Near one end of this site sits a lysine that a binder can use in two ways: its charge invites an acidic partner, and its long carbon chain offers a surface for greasy or aromatic side chains. The target that carries it is Integrator complex subunit 7 from Strongyloidea, part of an assembly that helps process RNA made by RNA polymerase II.

Target sequence: MYVNTIVVRLADAFKDGSNPLRMTIARVLSECKSHLSLVFSGSEIFKRFLSVSHSNDPVARAMTLQALASLAPISPESKQVHHLIVESMAAENAGEFQAACHAMSAFAHLSSDFSSTIIGQLSELLLAEETTYDRKAQIVKVFAKMKATVTSMKV

The binder is a three-helix miniprotein of 63 residues.

Starting design: MDEFELTEEDIEFFKKFDPSSLRSLVKVMGEIIEENGKDKFSDDDYRAAVDFLKAALKFLRKQ

Predicted complex (target, then binder):
């Protein structure tokens, strides 16, 4: 059985499932990141997960962002996902905002164009007085994660 | 030779920032880290944030 078939079935279950099932699926996807290069049905998979992003339930929206972060290697240049992440940075719900930051880090690490695009938005949010200190701390984490940790090696 | 060196990846990353904006960001990030400390950051996140600031400051000195 191909990894692609398993991920397609997880996407279907995510679309129709409860929030506890969605959380489990997001965790499974996070553990399977190294195998996602075998996936070839990316557009079908993203469509299923993205259908939940329109839910009026912020927990469902947060789980969607968590799952998409794990799926970033499949289609790191997806403009639809980039747009969703950018919009989700305006979320009132704290869990959704946290998940948006997580997804932003994952996609920015894999997409130079996205990384360049979001630096301005993140800078504005970090410098804005109306952004809470809790959210500013999360934005700091996004910046730190976007930059790979560099270890100086002494020869 | 004995100095901490920015990688080419670090240089490419920081080039995406406007230098005056990066200076303002470093100041605010420093304040956020100092005020929130370990309450808001895991040990790994804290180290990554401090590493970011050190690298950003080194980049800015070379401007």
């Amino acid at each position: 059985m191909y990894v692609n078939t398993i991920v397609v079935r997880l996407a279907d279950a995510f679309k129709d499932g409860s929030n506890p099932l969605r959380m489990t699926i997001a965790r499974v996807l996070s553990e399977c990141k190294s195998h996602l290069s075998l996936v070839f049905s990316g557009s079908e998979i993203f469509k299923r997960f993205l259908s939940v992003s329109h839910s009026n339930d912020p927990v469902a929206r947060a789980m969607t962002l968590q799952a998409l972060a794990s799926l970033a290697p499949i289609s790191p240049e997806s403009k639809q996902v980039h747009h969703l992440i950018v919009e989700s940075m305006a979320a009132e719900n704290a869990g959704e905002f946290q998940a948006a930051c997580h997804a932003m880090s994952a996609f920015a690490h894999l997409s130079s164009d996205f990384s360049s695009t979001i630096i301005g938005q993140l800078s504005e949010l970090l410098l804005a007085e109306e952004t809470t200190y809790d959210r500013k701390a999360q934005i700091v984490k996004v910046f730190a994660k976007m930059k790979a940790t560099v270890t100086s090696m002494k020869v | 030779m004995d100095e901490f060196e920015l990688t080419e990846e670090d240089i490419e990353f920081f080039k995406k920032f406007d230098p005056s904006s990066l200076r303002s960001l470093v100041k605010v990030m420093g304040e956020i880290i100092e005020e929130n400390g370990k309450d808001k950051f895991s040990d790994d996140d804290y180290r990554a944030a401090v590493d970011f600031l050190k690298a950003a400051l080194k980049f800015l000195r070379k401007q």

Every structure and every binding outcome here is computed; none has been measured.

The lysine is the target's Lys147. In the starting model, the binder's Asp10 forms a salt bridge with it, while Phe13, Phe14, Phe52 and Ala55 rest against it. The rest of the site is mostly helical. The target's Ile119, Ser123, Leu126 and Leu127 meet the binder's Phe17, Leu25, Val28 and Met29. Further along, Ala137 and Val140 form a greasy strip bordered by Asp134, Lys136 and Lys141, which the binder covers with Ile32, Lys40 and Phe41. The starting design is the first template, and a variant replaces it only when it is predicted to bind better.

## Phe14Ala

The substitution Phe14Ala, on the binder's first helix, comes out far behind in the prediction, so the template stays. In the template, Phe14 lies against the target's Lys147. With alanine, the model no longer settles on a trustworthy placement of the binder, so there are no new contacts to read. A likely reason is lost size: alanine keeps almost none of the bulky aromatic surface that phenylalanine provides.

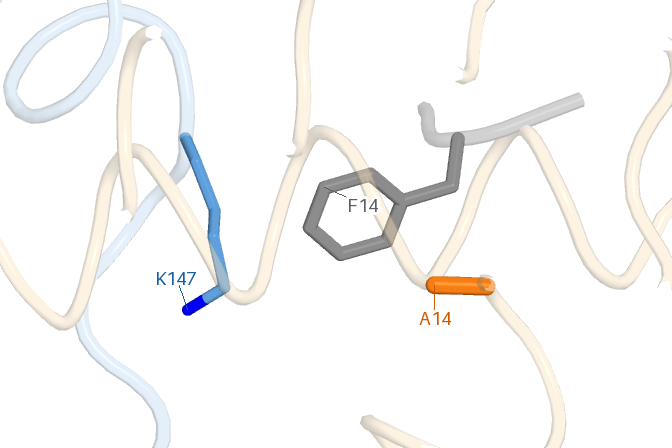
Phe14Ala laid onto the earlier design's pose, with the old side chain in gray, the new one in orange and the target's Lys147 in blue. Each close-up shows one of several predicted models, with close polar atoms joined by dashes; the discussion ignores those that don't recur across predictions.

## Phe13Val and Phe14Leu

Here two neighbors on the first helix change together, Phe13Val and Phe14Leu, and predicted affinity decreases sharply. The template is kept. Phe13 starts against the target's Met146 and Lys147, and Phe14 against Lys147. The variant has no reliable modelled pose. Both replacements are hydrophobic, so greasiness alone does not seem to be enough; the loss of two aromatic rings is a reasonable inference, though the pair cannot show which one matters more.

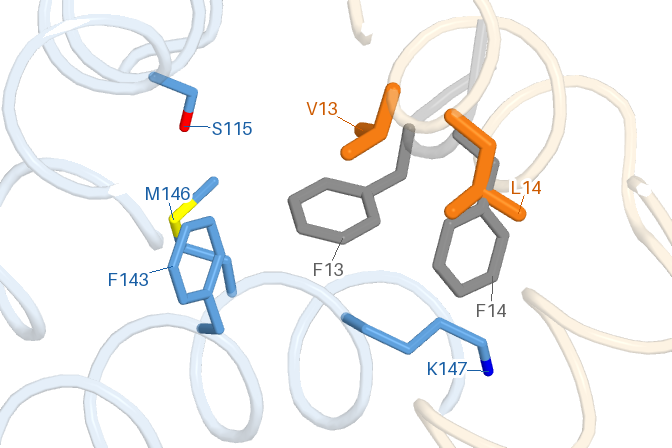
Phe13Val and Phe14Leu beside the target's Ser115, Phe143, Met146 and Lys147.

## Ile32Tyr

Ile32Tyr, in the middle of the second helix, comes out behind in the prediction, and the template stands. Ile32 packs against the target's Tyr133, Lys136, Ala137 and Val140. Tyr32 keeps the first three and its side chain adds a hydrogen bond to the backbone of Tyr133, but it loses Val140. Nearby, Leu25 loses Leu127 and Lys40 loses its backbone hydrogen bond to Lys141, while Met29 gains Phe143. The larger, more polar side chain probably fits this greasy strip less well, so the new hydrogen bond does not pay for the change.

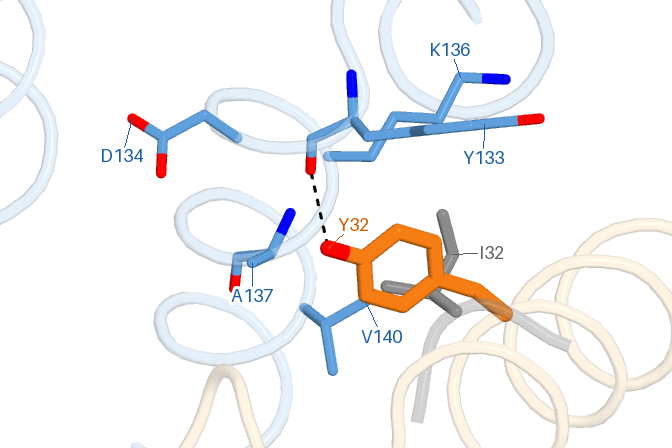
Ile32Tyr beside the target's Tyr133, Asp134, Lys136, Ala137 and Val140.

## Lys16Asn and Lys40Tyr

This variant removes two lysines, through Lys16Asn on the first helix and Lys40Tyr at the end of the second. It comes out ahead in the prediction and becomes the template. Lys16 gives up a hydrogen bond to the target's Ser115, but Asn16 still packs on Ser116 and Ile119. At position 40, a salt bridge with Asp134 gives way to a hydrogen bond with the same residue, and the tyrosine also packs on Ala137. The backbone hydrogen bond to Lys141 is absent from this model, as is Ile33's contact with Val140.

The gain may come from placing less positive charge against a surface already rich in lysine. Since the substitutions arrive together, neither can claim the credit.

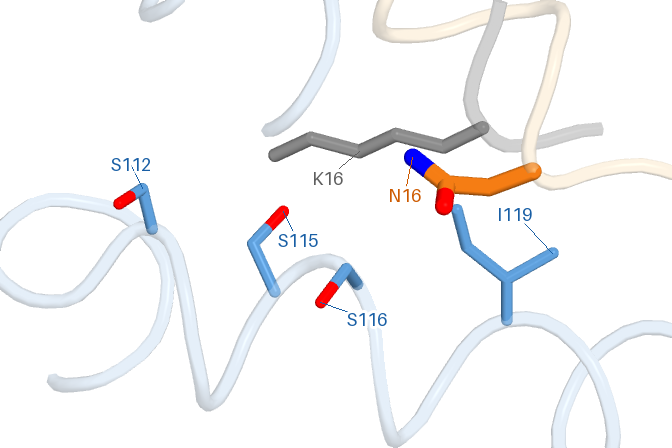
Lys16Asn beside the target's Ser112, Ser115, Ser116 and Ile119.

## Ala55Glu

Ala55Glu, on the third helix, brings a predicted loss, and the template does not change. Ala55 only grazes the target's Lys147, whereas Glu55 forms a salt bridge with it. On paper that looks like an improvement, and the contacts do not explain why the design falls behind. One possibility is that Lys147 already has an acidic partner in the binder's Asp10, leaving little for a second one to add.

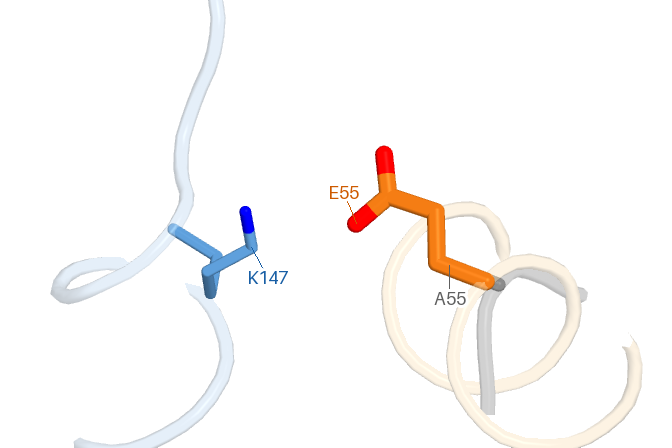
Ala55Glu beside the target's Lys147.

## Asp45Glu

With Asp45Glu, on the third helix, predicted affinity increases, and this variant is the new template. The two side chains carry the same charge, but glutamate is one carbon longer. Asp45 makes only slight contact with the target's Lys141; Glu45 packs against it and forms a salt bridge. The extra reach is the likely reason, and because this substitution is made alone, the gain belongs to it.

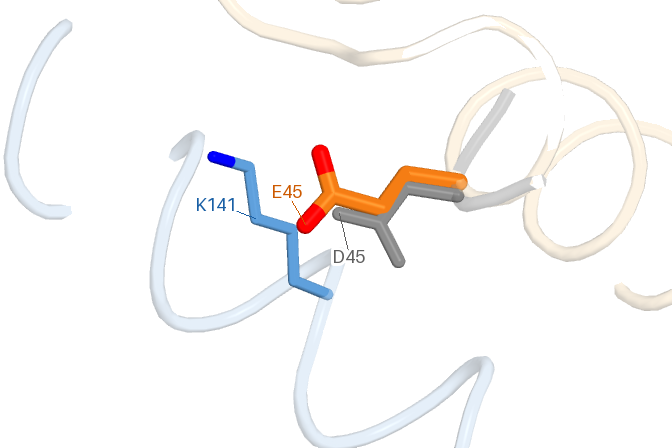
Asp45Glu beside the target's Lys141.

## Leu25Asp and Met29Leu

Leu25Asp and Met29Leu, one turn apart on the second helix, together come out far behind in the prediction. The template is unchanged. Leu25 packs on the target's Ser123, Leu126 and Leu127, and Met29 on Leu126 and Val140. The model finds no dependable pose for the variant. A negative charge placed against two leucines is the likelier problem, since Met29Leu swaps one hydrophobic side chain for another, but the pair does not prove it.

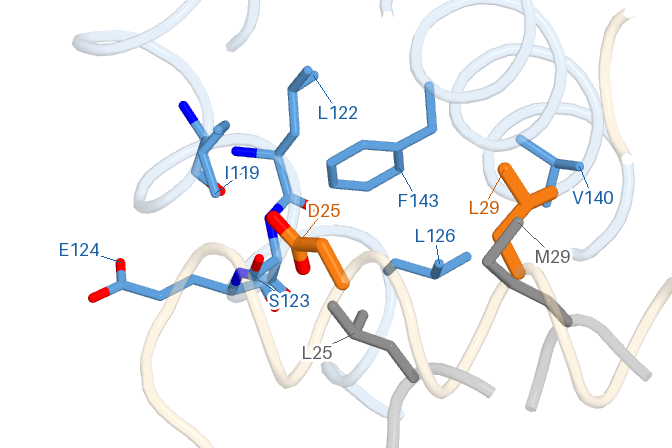
Leu25Asp and Met29Leu laid onto the earlier design's pose, near the target's Ile119, Ser123, Leu126, Val140 and Phe143.

## Leu25Asn and Ala55Glu

Leu25Asn joins Ala55Glu in this variant, and the result is a large predicted loss; the template holds. Leu25 again starts against the target's Ser123, Leu126 and Leu127, while Ala55 lies at the edge of Lys147. No firm placement of the variant emerges. Ala55Glu alone gives a plain loss, not a large one, so Leu25Asn may add to the damage: asparagine is uncharged but still polar, and it faces the same leucines.

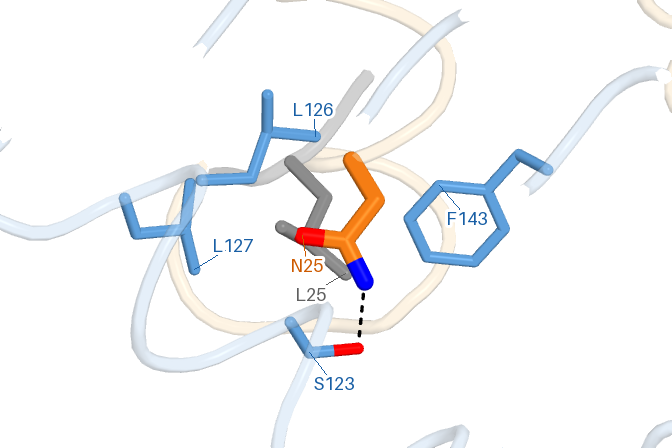
Leu25Asn beside the target's Ser123, Leu126, Leu127 and Phe143.

## Ser21Gly

Ser21Gly, near the start of the second helix, leaves predicted affinity about the same, and the template is retained. Ser21 has only a marginal contact with the target's Leu127, and so does Gly21. With so little interface at stake, a flat result is unsurprising.

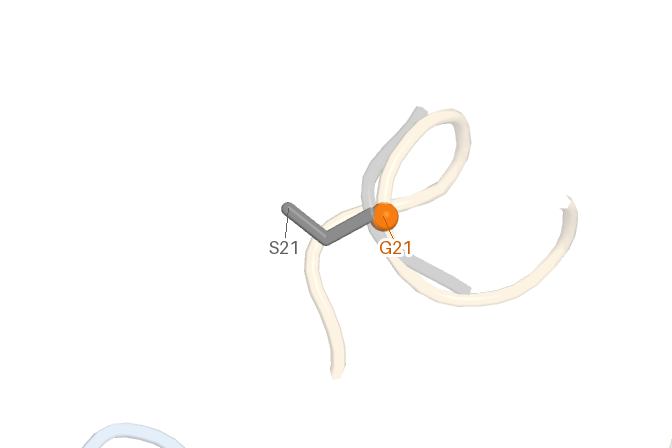
Ser21Gly, with no target residue close enough to be drawn.

## Phe41Val and Glu45Phe

Phe41Val, in the loop after the second helix, is paired with Glu45Phe on the third. Predicted affinity falls steeply, and the template remains. Phe41 covers the target's Ala137, Val140 and Lys141, while Glu45 packs on Lys141 and pairs with its charge. The variant yields no pose worth trusting. It gives up both aromatic bulk at position 41 and the acid facing Lys141; either loss could plausibly hurt, and the pair does not separate them.

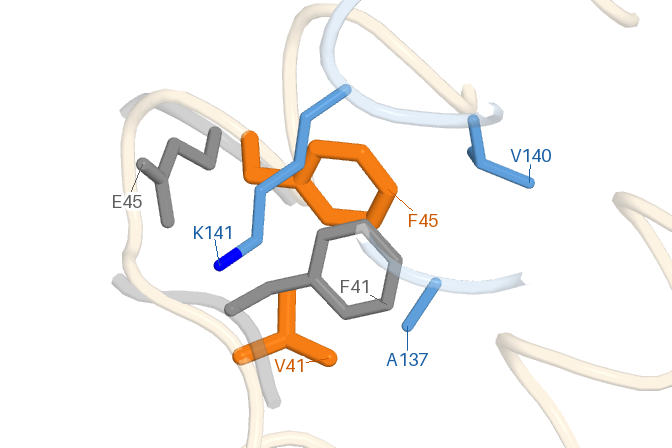
Phe41Val and Glu45Phe laid onto the earlier design's pose, near the target's Ala137, Val140 and Lys141.

## Tyr40Leu and Ala55Gln

Tyr40Leu and Ala55Gln together come out level with the template, which is therefore kept. Tyr40 packs on the target's Asp134 and Ala137, and its backbone hydrogen-bonds to Lys141. Leu40 keeps only that backbone bond. Gln55, like Ala55, just brushes Lys147.

Elsewhere, Ile33 gains Val140 and Asn36 gains packing and a hydrogen bond with Tyr133, while Asp10 loses a hydrogen bond to Thr151 and Phe13 loses Val150. These gains and losses may offset one another.

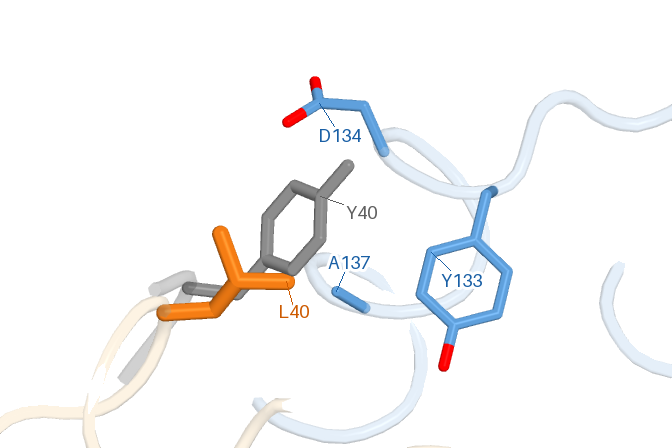
Tyr40Leu beside the target's Tyr133, Asp134 and Ala137.

## Asn16Arg and Phe17Asn

Asn16Arg and Phe17Asn sit side by side where the first helix runs into its loop. The variant comes out far behind in the prediction, leaving the template in place. Arg16 trades the target's Ile119 for Ser116. Phe17 packs on Ile119 and Phe143, whereas Asn17 makes only faint contact with Ile119 and Ser123.

The whole binder also shifts. Asp10 loses its salt bridge with Lys147 and its hydrogen bond to Thr151, and Phe13 moves off Lys147 and onto Ser115. New contacts from Val28 to Leu127 and from Ile33 to Val140 do not make up for this. Replacing a large aromatic side chain with a small polar one is a probable cause, although Arg16 may contribute.

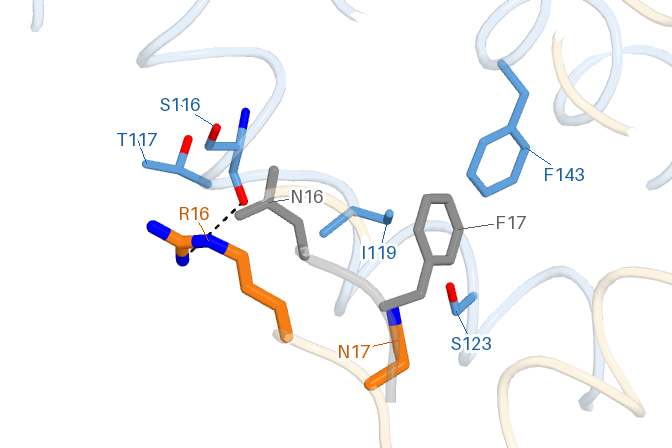
Asn16Arg and Phe17Asn beside the target's Ser116, Thr117, Ile119, Ser123 and Phe143.

## Leu25Gln and Ala49Glu

Leu25Gln on the second helix and Ala49Glu on the third produce a large predicted loss, and the template carries on. Gln25 keeps all of Leu25's packing on the target's Ser123, Leu126 and Leu127, and adds a hydrogen bond to Ser123. Glu49 packs on Val140, where Ala49 had only slight contact with Val140 and Ala144.

Even so, the pose shifts: Phe14 leaves Lys147, Tyr40 leaves Asp134 and Phe41 leaves Ala137. Both substitutions set polar groups against greasy target residues, which may cost more than the added contacts return.

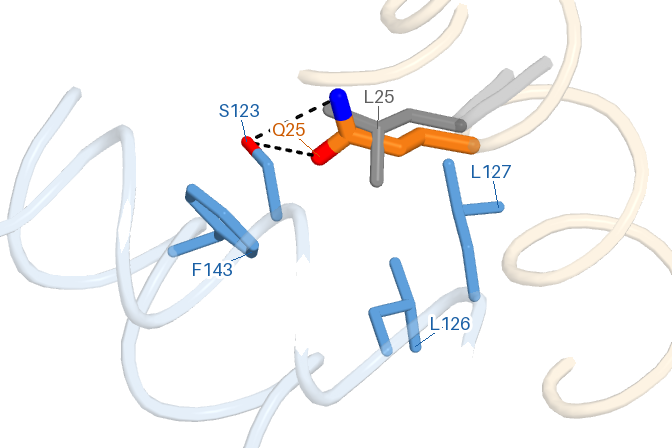
Leu25Gln beside the target's Ser123, Leu126, Leu127 and Phe143.

## Asn16Tyr and Phe17Leu

Asn16Tyr and Phe17Leu return to the end of the first helix, and predicted affinity decreases sharply. The template stays. Tyr16 keeps the target's Ile119 and adds Ser116. Leu17 also keeps Ile119, but exchanges Phe143 for Ser123.

Further away, Phe13 loses Val150, Phe14 loses Lys147 and Leu25 loses Leu127. Val28 gains Leu127, Ile33 gains Val140 and Asn36 gains a hydrogen bond to Tyr133. The loss of the aromatic ring beside Phe143 is a plausible factor, but the contact changes alone do not account for so large a drop.

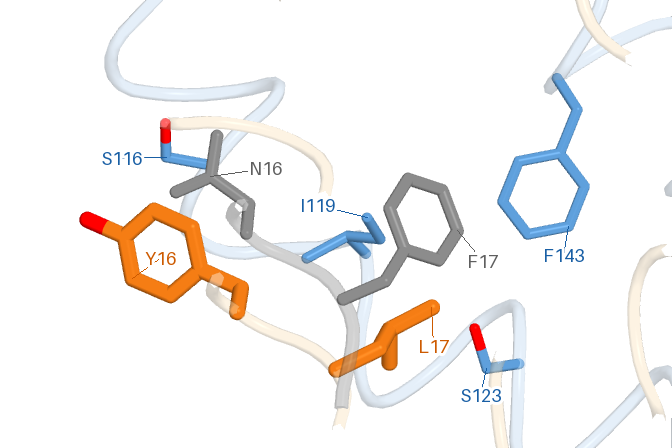
Asn16Tyr and Phe17Leu beside the target's Ser116, Ile119, Ser123 and Phe143.

## Tyr40Arg and Glu45Trp

Tyr40Arg and Glu45Trp both fall close to the target's Lys141, and together they come out far behind in the prediction. The template is not replaced. Tyr40 packs on Asp134 and Ala137 and hydrogen-bonds to Lys141 through its backbone; Glu45 packs on Lys141 and forms a salt bridge with it. The variant has no credible modelled pose. It adds a positive charge and removes a negative one near a target lysine, a poor electrostatic match that may explain the result.

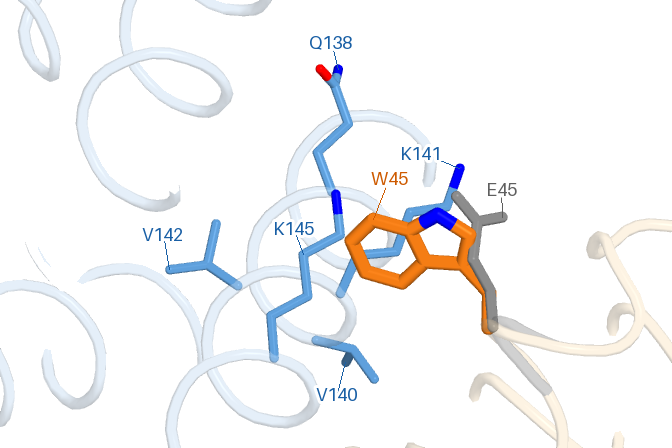
Glu45Trp laid onto the earlier design's pose, near the target's Gln138, Val140, Lys141, Val142 and Lys145.

## Asp10Glu and Leu25Ile

Asp10Glu on the first helix and Leu25Ile on the second give a predicted gain, and this variant becomes the template. Glu10 keeps the salt bridge with the target's Lys147 and the hydrogen bond to Thr151. It packs on Thr151 instead of Lys147. Ile25 holds the same three neighbors as Leu25: Ser123, Leu126 and Leu127.

Two contacts disappear, Phe14 with Lys147 and Met29 with Leu126, yet the design still improves. Both substitutions preserve the chemistry of the side chain they replace, and the longer acid may suit Thr151 better. The share due to each is unknown.

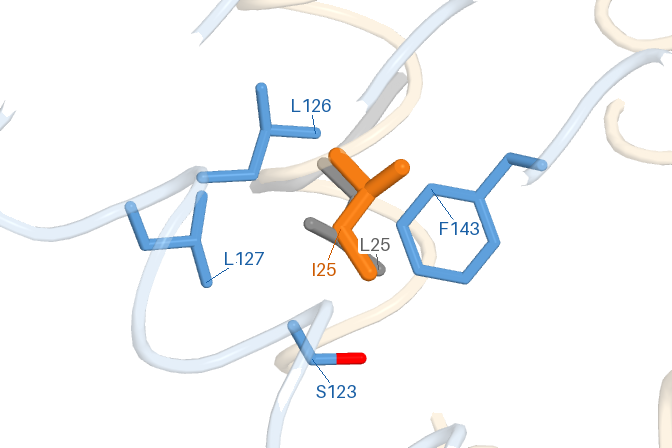
Leu25Ile beside the target's Ser123, Leu126, Leu127 and Phe143.

## Glu3Asp and Ser21Asn

Glu3Asp, near the start of the chain, and Ser21Asn, on the second helix, make no real difference to predicted affinity, so the template is kept. Neither Glu3 nor Asp3 holds a lasting contact with the target. Asn21 does pack on Leu127, which Ser21 only grazes, but this small addition brings no visible benefit.

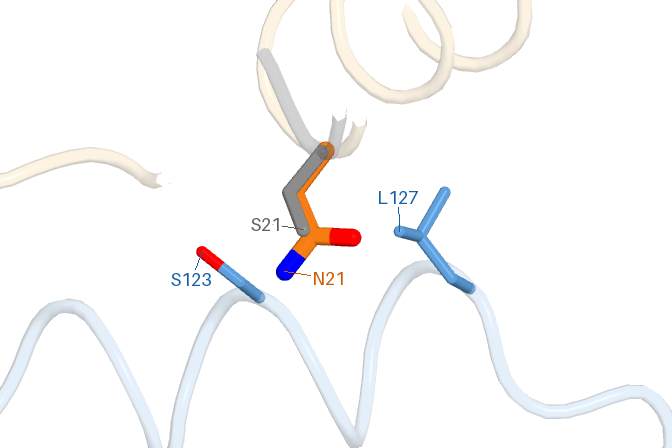
Ser21Asn beside the target's Ser123 and Leu127.

## The overall best

The best design is the template that carries Asp10Glu, Lys16Asn, Leu25Ile, Lys40Tyr and Asp45Glu. It comes out far ahead of the starting design in the prediction, with a confidently modelled interface.

Final design: MDEFELTEEEIEFFKNFDPSSLRSIVKVMGEIIEENGKDYFSDDEYRAAVDFLKAALKFLRKQ

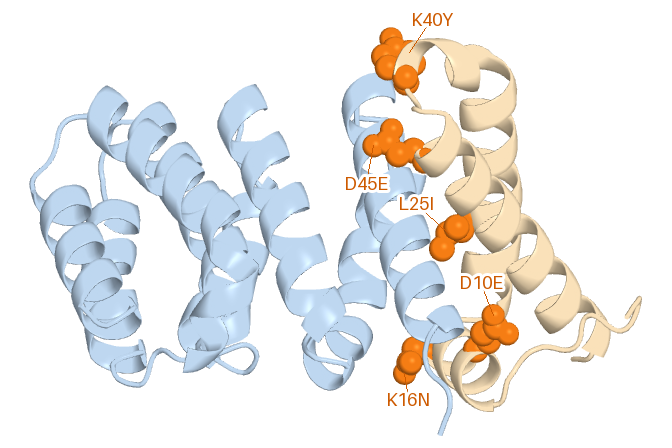
The whole final complex, with the target in pale blue, the binder in pale orange and the side chains that differ from the start shown as orange spheres.

## What this target wants from a binder

The predictions favor acids opposite the target's lysines, provided they are well placed. Glutamate at position 45 pairs with Lys141, and its advantage over aspartate is shown in isolation. An acid at position 10 pairs with Lys147; glutamate is in the best design, though its own effect is not separated from Leu25Ile. More acid is not automatically better, since Glu55 also reaches Lys147 and still loses.

They also favor large aromatic side chains at the binder's positions 13, 14, 17 and 41. The evidence is clearest for Phe14, where alanine alone is very costly. Yet Phe14 no longer touches Lys147 in the best design, so that contact cannot be its whole value. Changes at 13, 17 and 41 were tried only in pairs.

Position 25 faces Leu126 and Leu127 and calls for a branched hydrophobic side chain. Leucine and isoleucine both serve, while aspartate, asparagine and glutamine each appear in variants that fall far behind, always with a partner substitution. At position 32, isoleucine is preferred to tyrosine.

Positions 16 and 40 are best read with caution. Asparagine and tyrosine are in the best design, and leucine at 40 comes out level when paired with Ala55Gln. Arginine at either position appears only in variants with large losses, so extra positive charge near this lysine-rich surface is best avoided. Position 21 is tolerant, and effort there is unlikely to repay itself.

The broader lesson is that a new contact is not the same as a better binder. Tyr32, Gln25 and Glu55 each gain a hydrogen bond or salt bridge in variants predicted to bind less well. What the predictions favor is keeping the greasy core intact and matching charge at its edges.